# Reading a nanobody interface on acylphosphatase

An arginine on a loop near the target's C-terminal end is the most distinctive feature of this site: a large, positively charged side chain set among mostly small or uncharged neighbours. The target is acylphosphatase from Gordonia sp., a small enzyme that cleaves acyl phosphates, and the binder is a nanobody. Every structure here is modelled, and every verdict on binding is a prediction drawn from such a model, not a measurement.

Target sequence: MSATQQRLTAWVHGHVQGVGFRWWTRSRALELGLVGYAANQADGRVLVVAEGPRADLDQLVDWLRNGNTPGQVTLVVDDFSVARRDLQGFHER

Starting binder sequence: QVQLQESGGGLVQAGGSLRLSCAASGSGIRIKYADWDRQAPGKQRELVATITSSSETDYADSVKGRFTISRDNAKNTVYLQMNSLKPEDTAVYYCNALLRRGLEVLGFYWGQGTQVTVSS

Residues are numbered sequentially along each chain as shown, not by an antibody scheme.

## The starting interface

The arginine is target R85. The binder's D35 (CDR1) and D37 (framework) form salt bridges with it, while N96 (CDR3) and W110 (framework) pack against it. W110 also hydrogen-bonds to its backbone.

Around this centre, the binder's L47, T50 and D58 pack on target M1, and Y33 packs on P53. In CDR3, V105 packs on target G33, Y109 on Q88, and F108 on Q5, V35 and R85. The backbones of L106 and F108 hydrogen-bond to the target loop L87-Q88-G89.

Each question below compares a variant with the running best, which at first is this starting design.

## CDR1 and the CDR2 contact with the target's N-terminus

What happens when the CDR1 tyrosine and a CDR3 leucine both become isoleucine, Y33I/L99I?

Result: The predicted effect is positive, and both replacements are carried forward. The contacts give no clear reason. Y33 packs on target P53, whereas I33 only grazes T4 and Q5, and residue 99 has no steady target contact either way. In the new model, D58 also hydrogen-bonds to the backbone of target S2, and N96 to that of R85, which may be part of the gain.

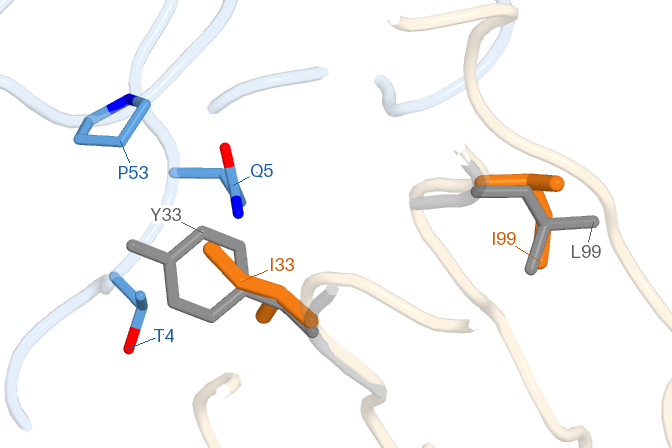
Close-up of Y33I/L99I, with the old side chains in gray, the new ones in orange and target residues T4, Q5 and P53 in blue. Each close-up shows one of several predicted models, with close polar atoms joined by dashes; a bond that most other predictions lack is treated as absent in the text.

What if tyrosine returns at 33 while the CDR2 aspartate is lengthened, I33Y/D58E?

Result: This variant is predicted to be strongly deleterious, and the running best stays. Y33 packs on target Q5 and P53. E58 gains hydrogen bonds to S2, T4 and the backbone of A3, but it no longer packs on M1, and neither does L47. Glutamate keeps the charge but is longer, which perhaps displaces the M1 contact. The two replacements are not separated.

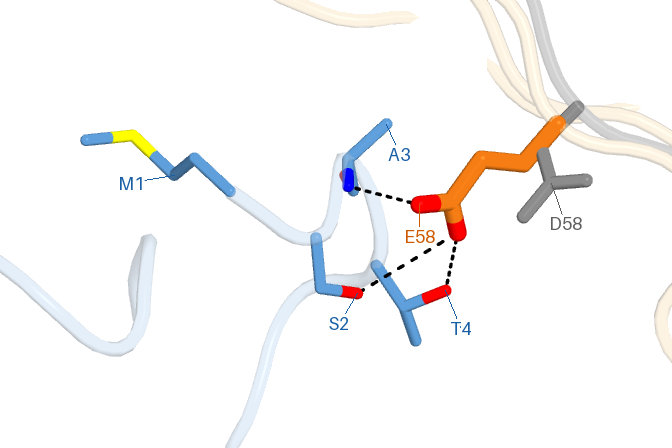
Close-up of D58E, with target residues M1, S2, A3 and T4.

Does the longer acid fare differently beside a new CDR3 side chain, D58E/G107E?

Result: The predicted effect is strongly negative, and the running best is unchanged. The model gives no placement that can be trusted, so there are no new contacts to interpret. In the running best, G107 lightly touches target V35, L87 and Q88, and a bulky, charged glutamate may fit poorly there. D58E now appears in two failing variants, each time with a partner.

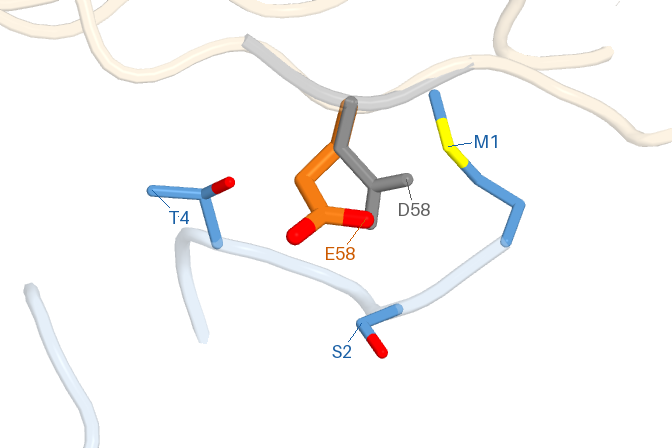
Close-up of D58E, with the variant laid onto the earlier design's pose and target residues M1, S2 and T4 drawn.

## CDR3 beside R85 and the L87-G89 loop

How does the interface respond to a shorter side chain at 96 and a larger one at 106, N96S/L106Y?

Result: A large loss is predicted, and nothing is carried forward. N96 packs on target R85 and hydrogen-bonds to its backbone, while L106 pairs backbone to backbone with G89. The variant has no reliable pose to show what replaces these contacts. Serine is shorter than asparagine and may not reach R85 as well, though L106Y could equally be to blame.

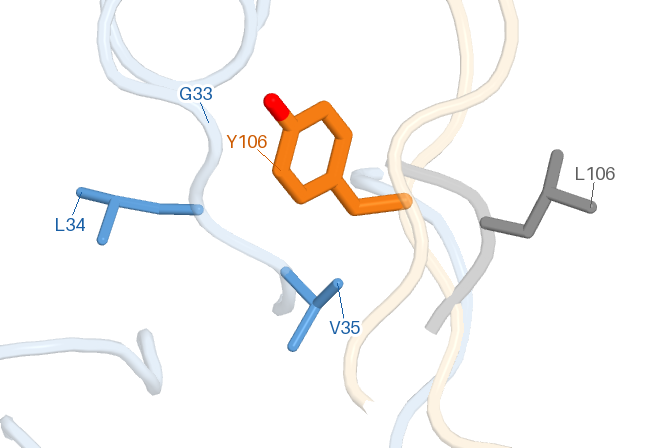
Close-up of L106Y, with target residues G33, L34 and V35.

What if position 58 loses its charge and position 108 loses its ring, D58N/F108A?

Result: The variant is predicted to be strongly deleterious, so the running best remains. D58 packs on target M1 and bonds to the backbone of S2; F108 packs on Q5, V35 and R85. Again the model is too uncertain to show new contacts. Alanine offers neither an aromatic surface nor a polar group, a plausible weakness at 108, but D58N may also contribute.

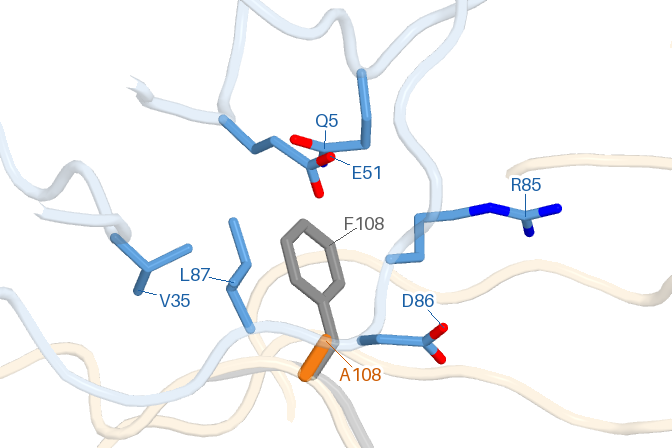
Close-up of F108A, with the variant laid onto the earlier design's pose and target residues Q5, V35, E51, R85, D86 and L87 drawn.

Can two aspartates give way to uncharged side chains, D35W/D58I?

Result: The predicted effect is strongly negative, and both aspartates are kept. D35 forms a salt bridge with target R85, which neutral tryptophan cannot do. That lost charge is a likely reason, but isoleucine at 58 also gives up a polar group that bonds to S2. With no dependable pose, their shares cannot be told apart.

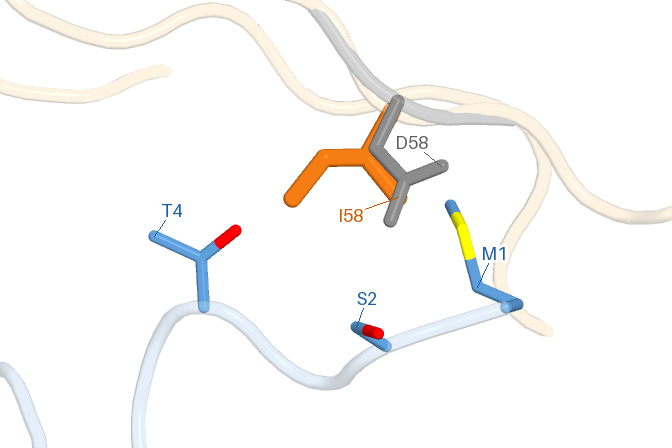
Close-up of D58I, with the variant laid onto the earlier design's pose and target residues M1, S2 and T4 drawn.

What do three small aliphatic replacements do together, I33V/N96V/L106I?

Result: The predicted effect is negative, though not drastically so, and the running best holds. V33 packs on target Q5, and I106 keeps its backbone pairing with G89. V96 still packs on R85 but loses the hydrogen bond to its backbone. Valine's side chain has no polar group to form one, which may explain the loss.

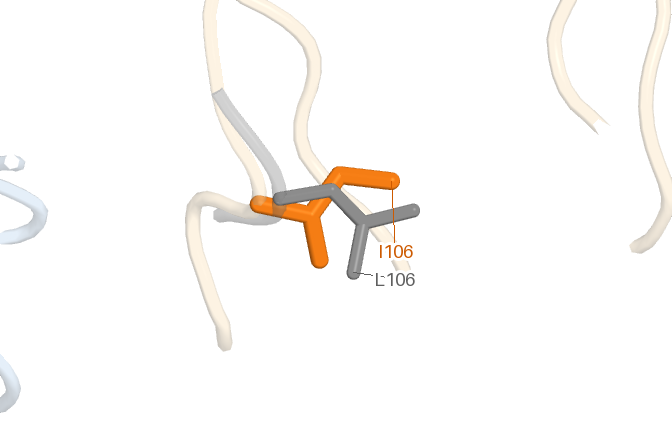
Close-up of L106I, where no target residue is close enough to be drawn.

## The CDR3 flank facing G33, V35 and Q5

What follows from a large ring at 33 and trimmed side chains in CDR3, I33W/L98V/V105G?

Result: This combination is predicted to be strongly deleterious, and none of it is kept. I33 and L98 make only light contact with the target, whereas V105 packs on G33. Glycine has no side chain to do that, a possible reason for the loss. Since the pose is unreliable, the bulk of W33 remains another suspect.

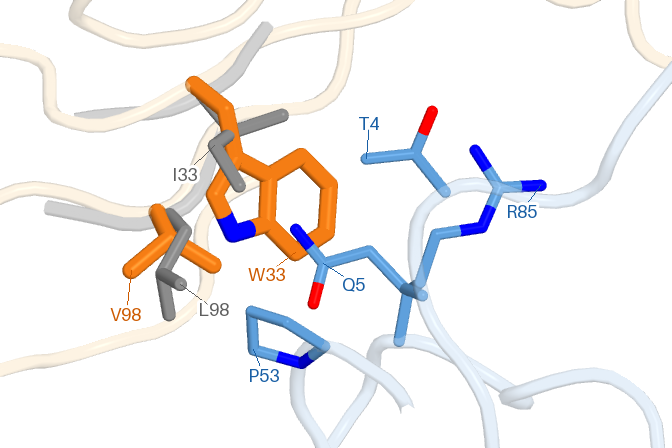
Close-up of I33W/L98V, with the variant laid onto the earlier design's pose and target residues T4, Q5, P53 and R85 drawn.

Can flexible aliphatic side chains stand in for two aromatic ones, Y59M/F108L?

Result: A strongly negative effect is predicted, leaving the running best in place. Y59 (CDR2) only brushes target M1, so F108, with its packing on Q5, V35 and R85, has more to lose. Leucine is greasy but lacks the flat ring, which may matter here. No trustworthy pose exists to confirm it.

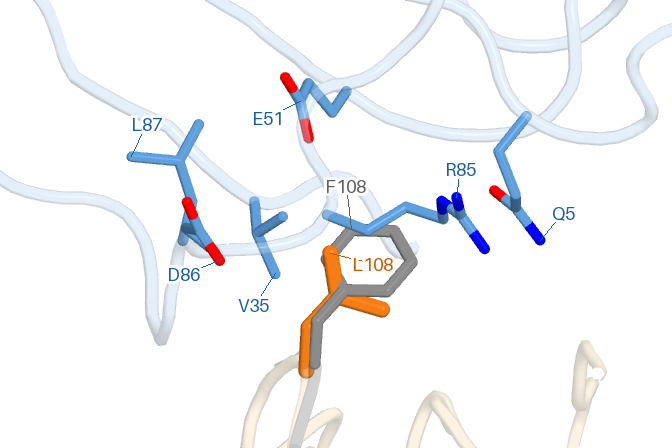
Close-up of F108L, with the variant laid onto the earlier design's pose and target residues Q5, V35, E51, R85, D86 and L87 drawn.

What if both positions 33 and 108 turn polar, the latter with a positive charge, I33Q/F108R?

Result: The variant is predicted to be strongly deleterious and is set aside. F108 packs against target R85, so R108 would bring one positive charge towards another. Repulsion is a reasonable inference, but the model offers no settled pose, and I33Q is changed at the same time.

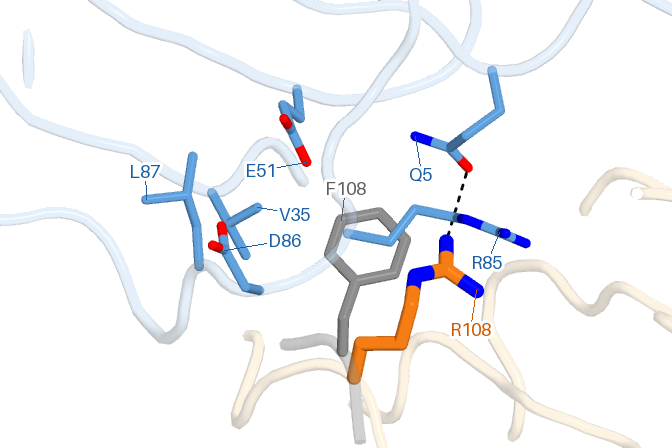
Close-up of F108R, with target residues Q5, V35, E51, R85, D86 and L87.

How does the interface take a proline in CDR2 and an arginine in CDR3, Y59P/L98R?

Result: The predicted effect is strongly negative, and the running best stands. Both original residues touch the target only lightly, Y59 at M1 and L98 at Q5. Those contacts do not explain so large a loss, and without a confident model neither replacement can be singled out.

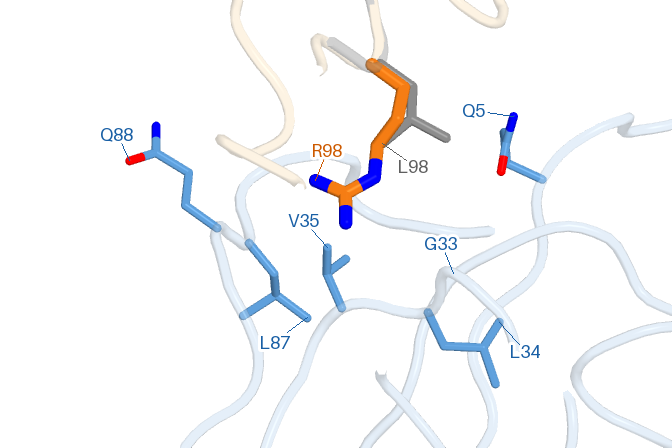
Close-up of L98R, with the variant laid onto the earlier design's pose and target residues Q5, G33, L34, V35, L87 and Q88 drawn.

Does a ring with a hydroxyl work at 108 when 33 shrinks and 107 grows, I33A/G107N/F108Y?

Result: A large loss is predicted, and no replacement is adopted. New contacts do form: Y108 hydrogen-bonds to target Q5, N107 to the backbone of G89, and the binder's K32 makes a salt bridge with D56. But the whole pose shifts. N96 leaves R85, V105 leaves G33, and residue 108 loses its backbone pairing with L87. The added size at 107 and 108 may force the shift.

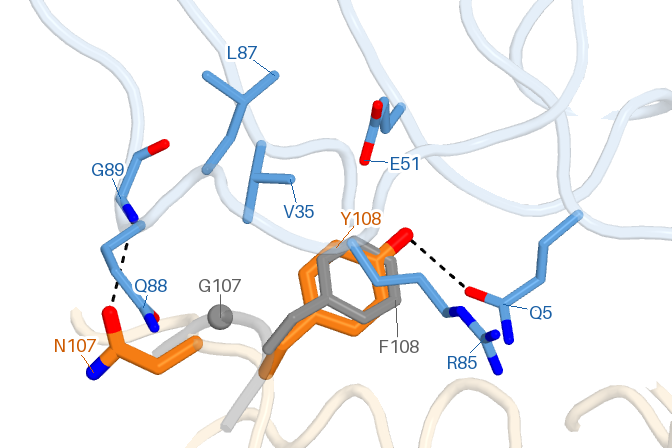
Close-up of G107N/F108Y, with target residues Q5, V35, E51, R85, L87, Q88 and G89.

## The CDR2 edge and the centre of CDR3

What if one tyrosine becomes tryptophan and another loses its hydroxyl, Y59W/Y109F?

Result: The predicted effect is negative, of moderate size, and the running best does not change. W59 still only brushes target M1, and F109 still packs on Q88. The contacts therefore do not explain the result.

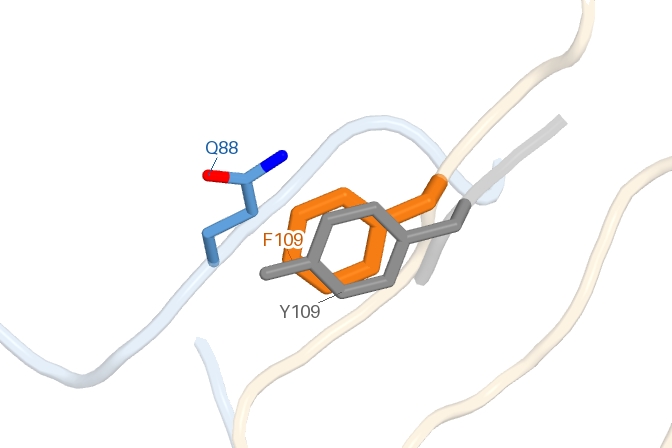
Close-up of Y109F, with target residue Q88.

What do three asparagines bring, K32N/T50N/F108N?

Result: This variant is predicted to be deleterious, though not severely, and is not carried forward. N50 gains a hydrogen bond to the backbone of target A3, and N108 one to Q5. N108 also keeps its packing on R85 and both backbone bonds, to L87 and Q88. What disappears is the packing of residue 108 on V35. Asparagine is smaller and more polar than phenylalanine, so an uncovered V35 may be the cost.

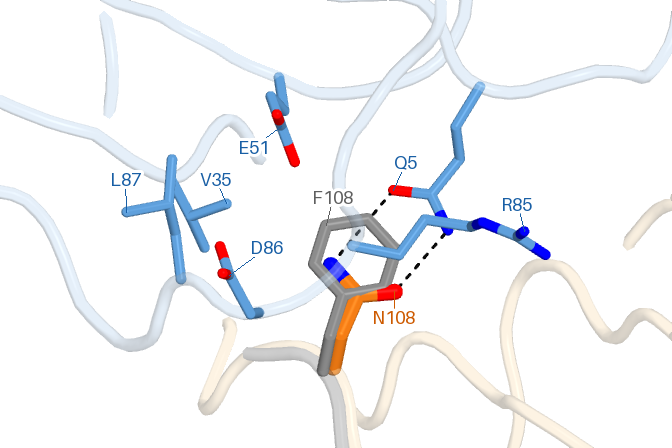
Close-up of F108N, with target residues Q5, V35, E51, R85, D86 and L87.

What happens when asparagine at 108 is joined by arginine at 98 and tyrosine at 33, I33Y/L98R/F108N?

Result: The variant is predicted to be beneficial, and all three replacements join the running best, which keeps I99. R98 packs on target V35 and hydrogen-bonds to the backbones of G33 and E51, where L98 only grazed Q5. N108 retains its packing on R85 and its backbone bonds. Y33 packs on T4 and Q5, and T50 gains a hydrogen bond to T4. The long, polar R98 may cover V35 in place of the lost ring, but the gain belongs to the set.

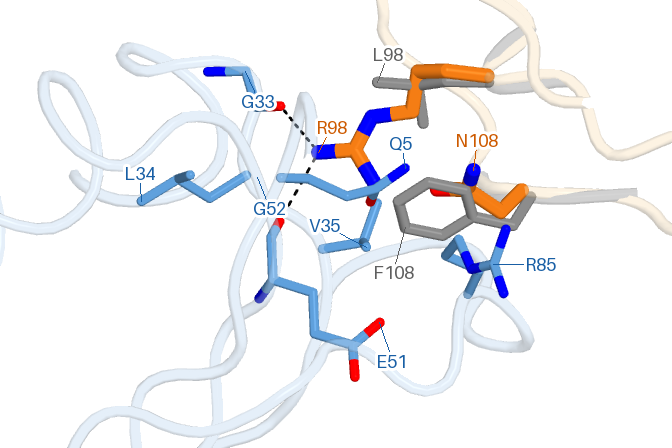
Close-up of L98R/F108N, with target residues Q5, G33, L34, V35, E51, G52 and R85.

Can positions 58 and 108 both be made greasy in this new setting, D58L/N108I?

Result: The predicted effect is strongly negative, and the running best keeps D58 and N108. The replacements have no polar side chain to meet the S2 backbone from 58 or to suit the polar surroundings of 108. This is only an inference, as the model does not settle on a pose.

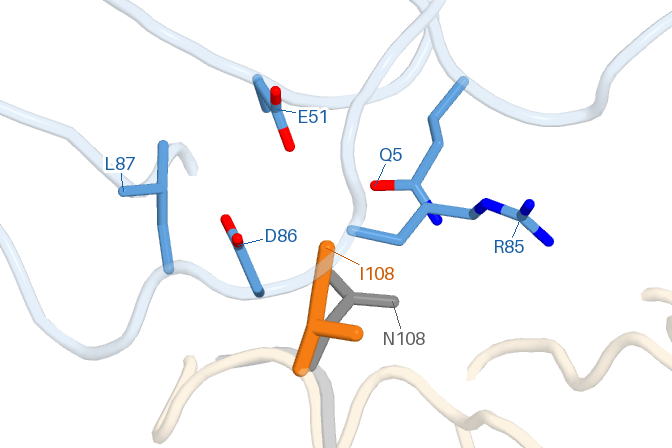
Close-up of N108I, with the variant laid onto the earlier design's pose and target residues Q5, E51, R85, D86 and L87 drawn.

## Y33, R98 and Y109 revisited

What if Y33 loses its hydroxyl and Y109 its ring, Y33F/Y109Q?

Result: The pair is predicted to be strongly deleterious and is dropped. F33 packs on target Q5 and P53 but no longer on T4, and T50 loses its hydrogen bond to T4. Q109 only grazes Q88, where Y109 packs. Losing the aromatic ring at 109 is a plausible reason, not an isolated one.

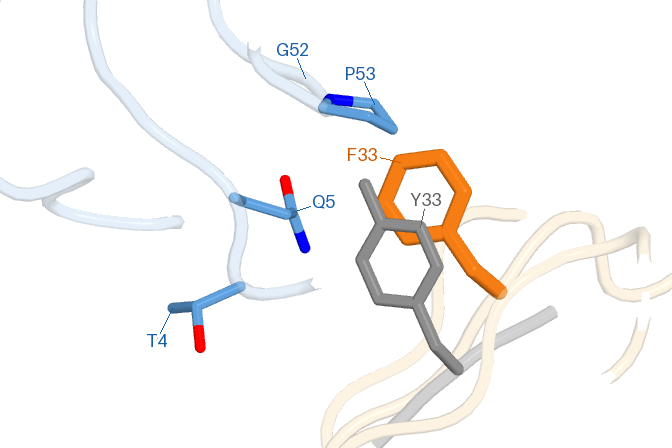
Close-up of Y33F, with target residues T4, Q5, G52 and P53.

How do a ring at 58, an aliphatic side chain at 98 and a charge at 107 combine, D58Y/R98I/G107R?

Result: A strongly negative effect is predicted, and the running best survives intact. Isoleucine cannot make R98's hydrogen bonds to the backbones of target G33 and E51, which may account for part of the loss. D58Y and G107R are also present, and the pose is too uncertain to divide the blame.

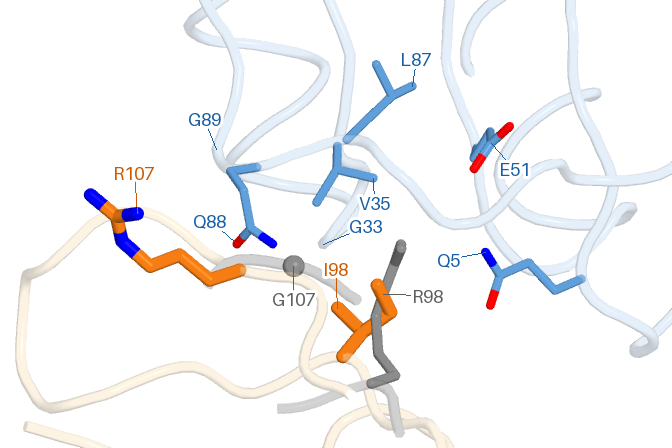
Close-up of R98I/G107R, with target residues Q5, G33, V35, E51, L87, Q88 and G89.

What if both neighbours return to their original leucines, R98L/I99L?

Result: The variant is predicted to be strongly deleterious, so R98 and I99 stay. L98 only touches target Q5 lightly; the hydrogen bonds to G33 and E51 and the packing on V35 are gone. N108 gains a hydrogen bond to Q5, evidently not enough to compensate. Residue 99 has no steady contact in either form, so R98 is the likelier source of the loss, though not a proven one.

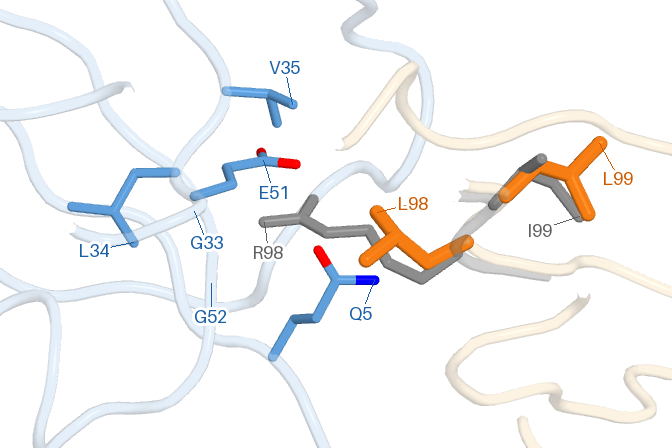
Close-up of R98L/I99L, with target residues Q5, G33, L34, V35, E51 and G52.

## The overall best design

The best design is the one formed by I33Y/L98R/F108N on top of L99I. Since position 33 is back to its original tyrosine, it differs from the start by L98R/L99I/F108N. It is predicted to be far better than the starting design, with a confidently modelled interface.

Final binder sequence: QVQLQESGGGLVQAGGSLRLSCAASGSGIRIKYADWDRQAPGKQRELVATITSSSETDYADSVKGRFTISRDNAKNTVYLQMNSLKPEDTAVYYCNARIRRGLEVLGNYWGQGTQVTVSS

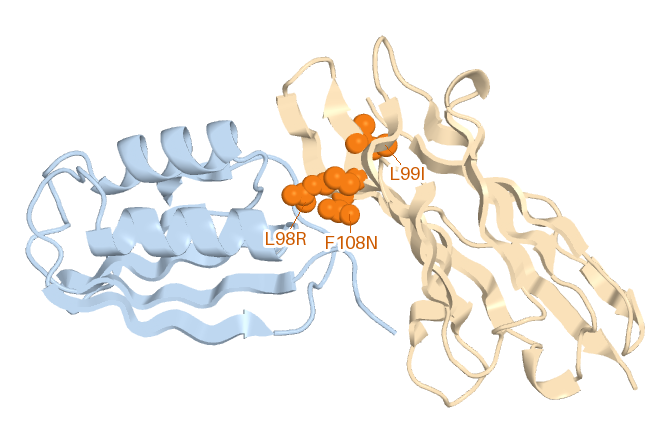
The whole final complex, with the target in pale blue, the binder in pale orange and the side chains that differ from the start as orange spheres.

## What this target wants from a binder

The predictions favor negative charge facing target R85. D35 and D37 supply it, and the one variant that replaces D35 fares far worse. N96 and W110 add packing and hydrogen bonds to the R85 backbone. Both variants that change N96 lose ground, while D37 and W110 are never tested.

At the target's N-terminus, the predictions favor a short acid at 58, packing on M1 and bonding to the S2 backbone. Glutamate, asparagine, isoleucine, leucine and tyrosine all appear there in strongly negative variants, always with partners.

Along G33, V35 and E51, they favor a long, polar side chain at 98. Arginine does well beside N108 and Y33 but fails beside Y59P, so its setting matters. V105 adds packing on G33.

At 108, asparagine is favored only in the company of R98 and Y33. Alanine, leucine, isoleucine, arginine and tyrosine all coincide with large losses. The backbone of this stretch bonds to L87, Q88 and G89, so keeping the loop in place matters as much as the side chain. An aromatic residue at 109 maintains packing on Q88.

Position 33 is less clear. Tyrosine and isoleucine each occur in an improved design, and tyrosine also in a failing one.

Avoid adding side chains at G107: glutamate, asparagine and arginine all accompany strong predicted losses. Be wary, too, of judging a variant by its new hydrogen bonds alone, since several gain them and are still predicted to bind less well.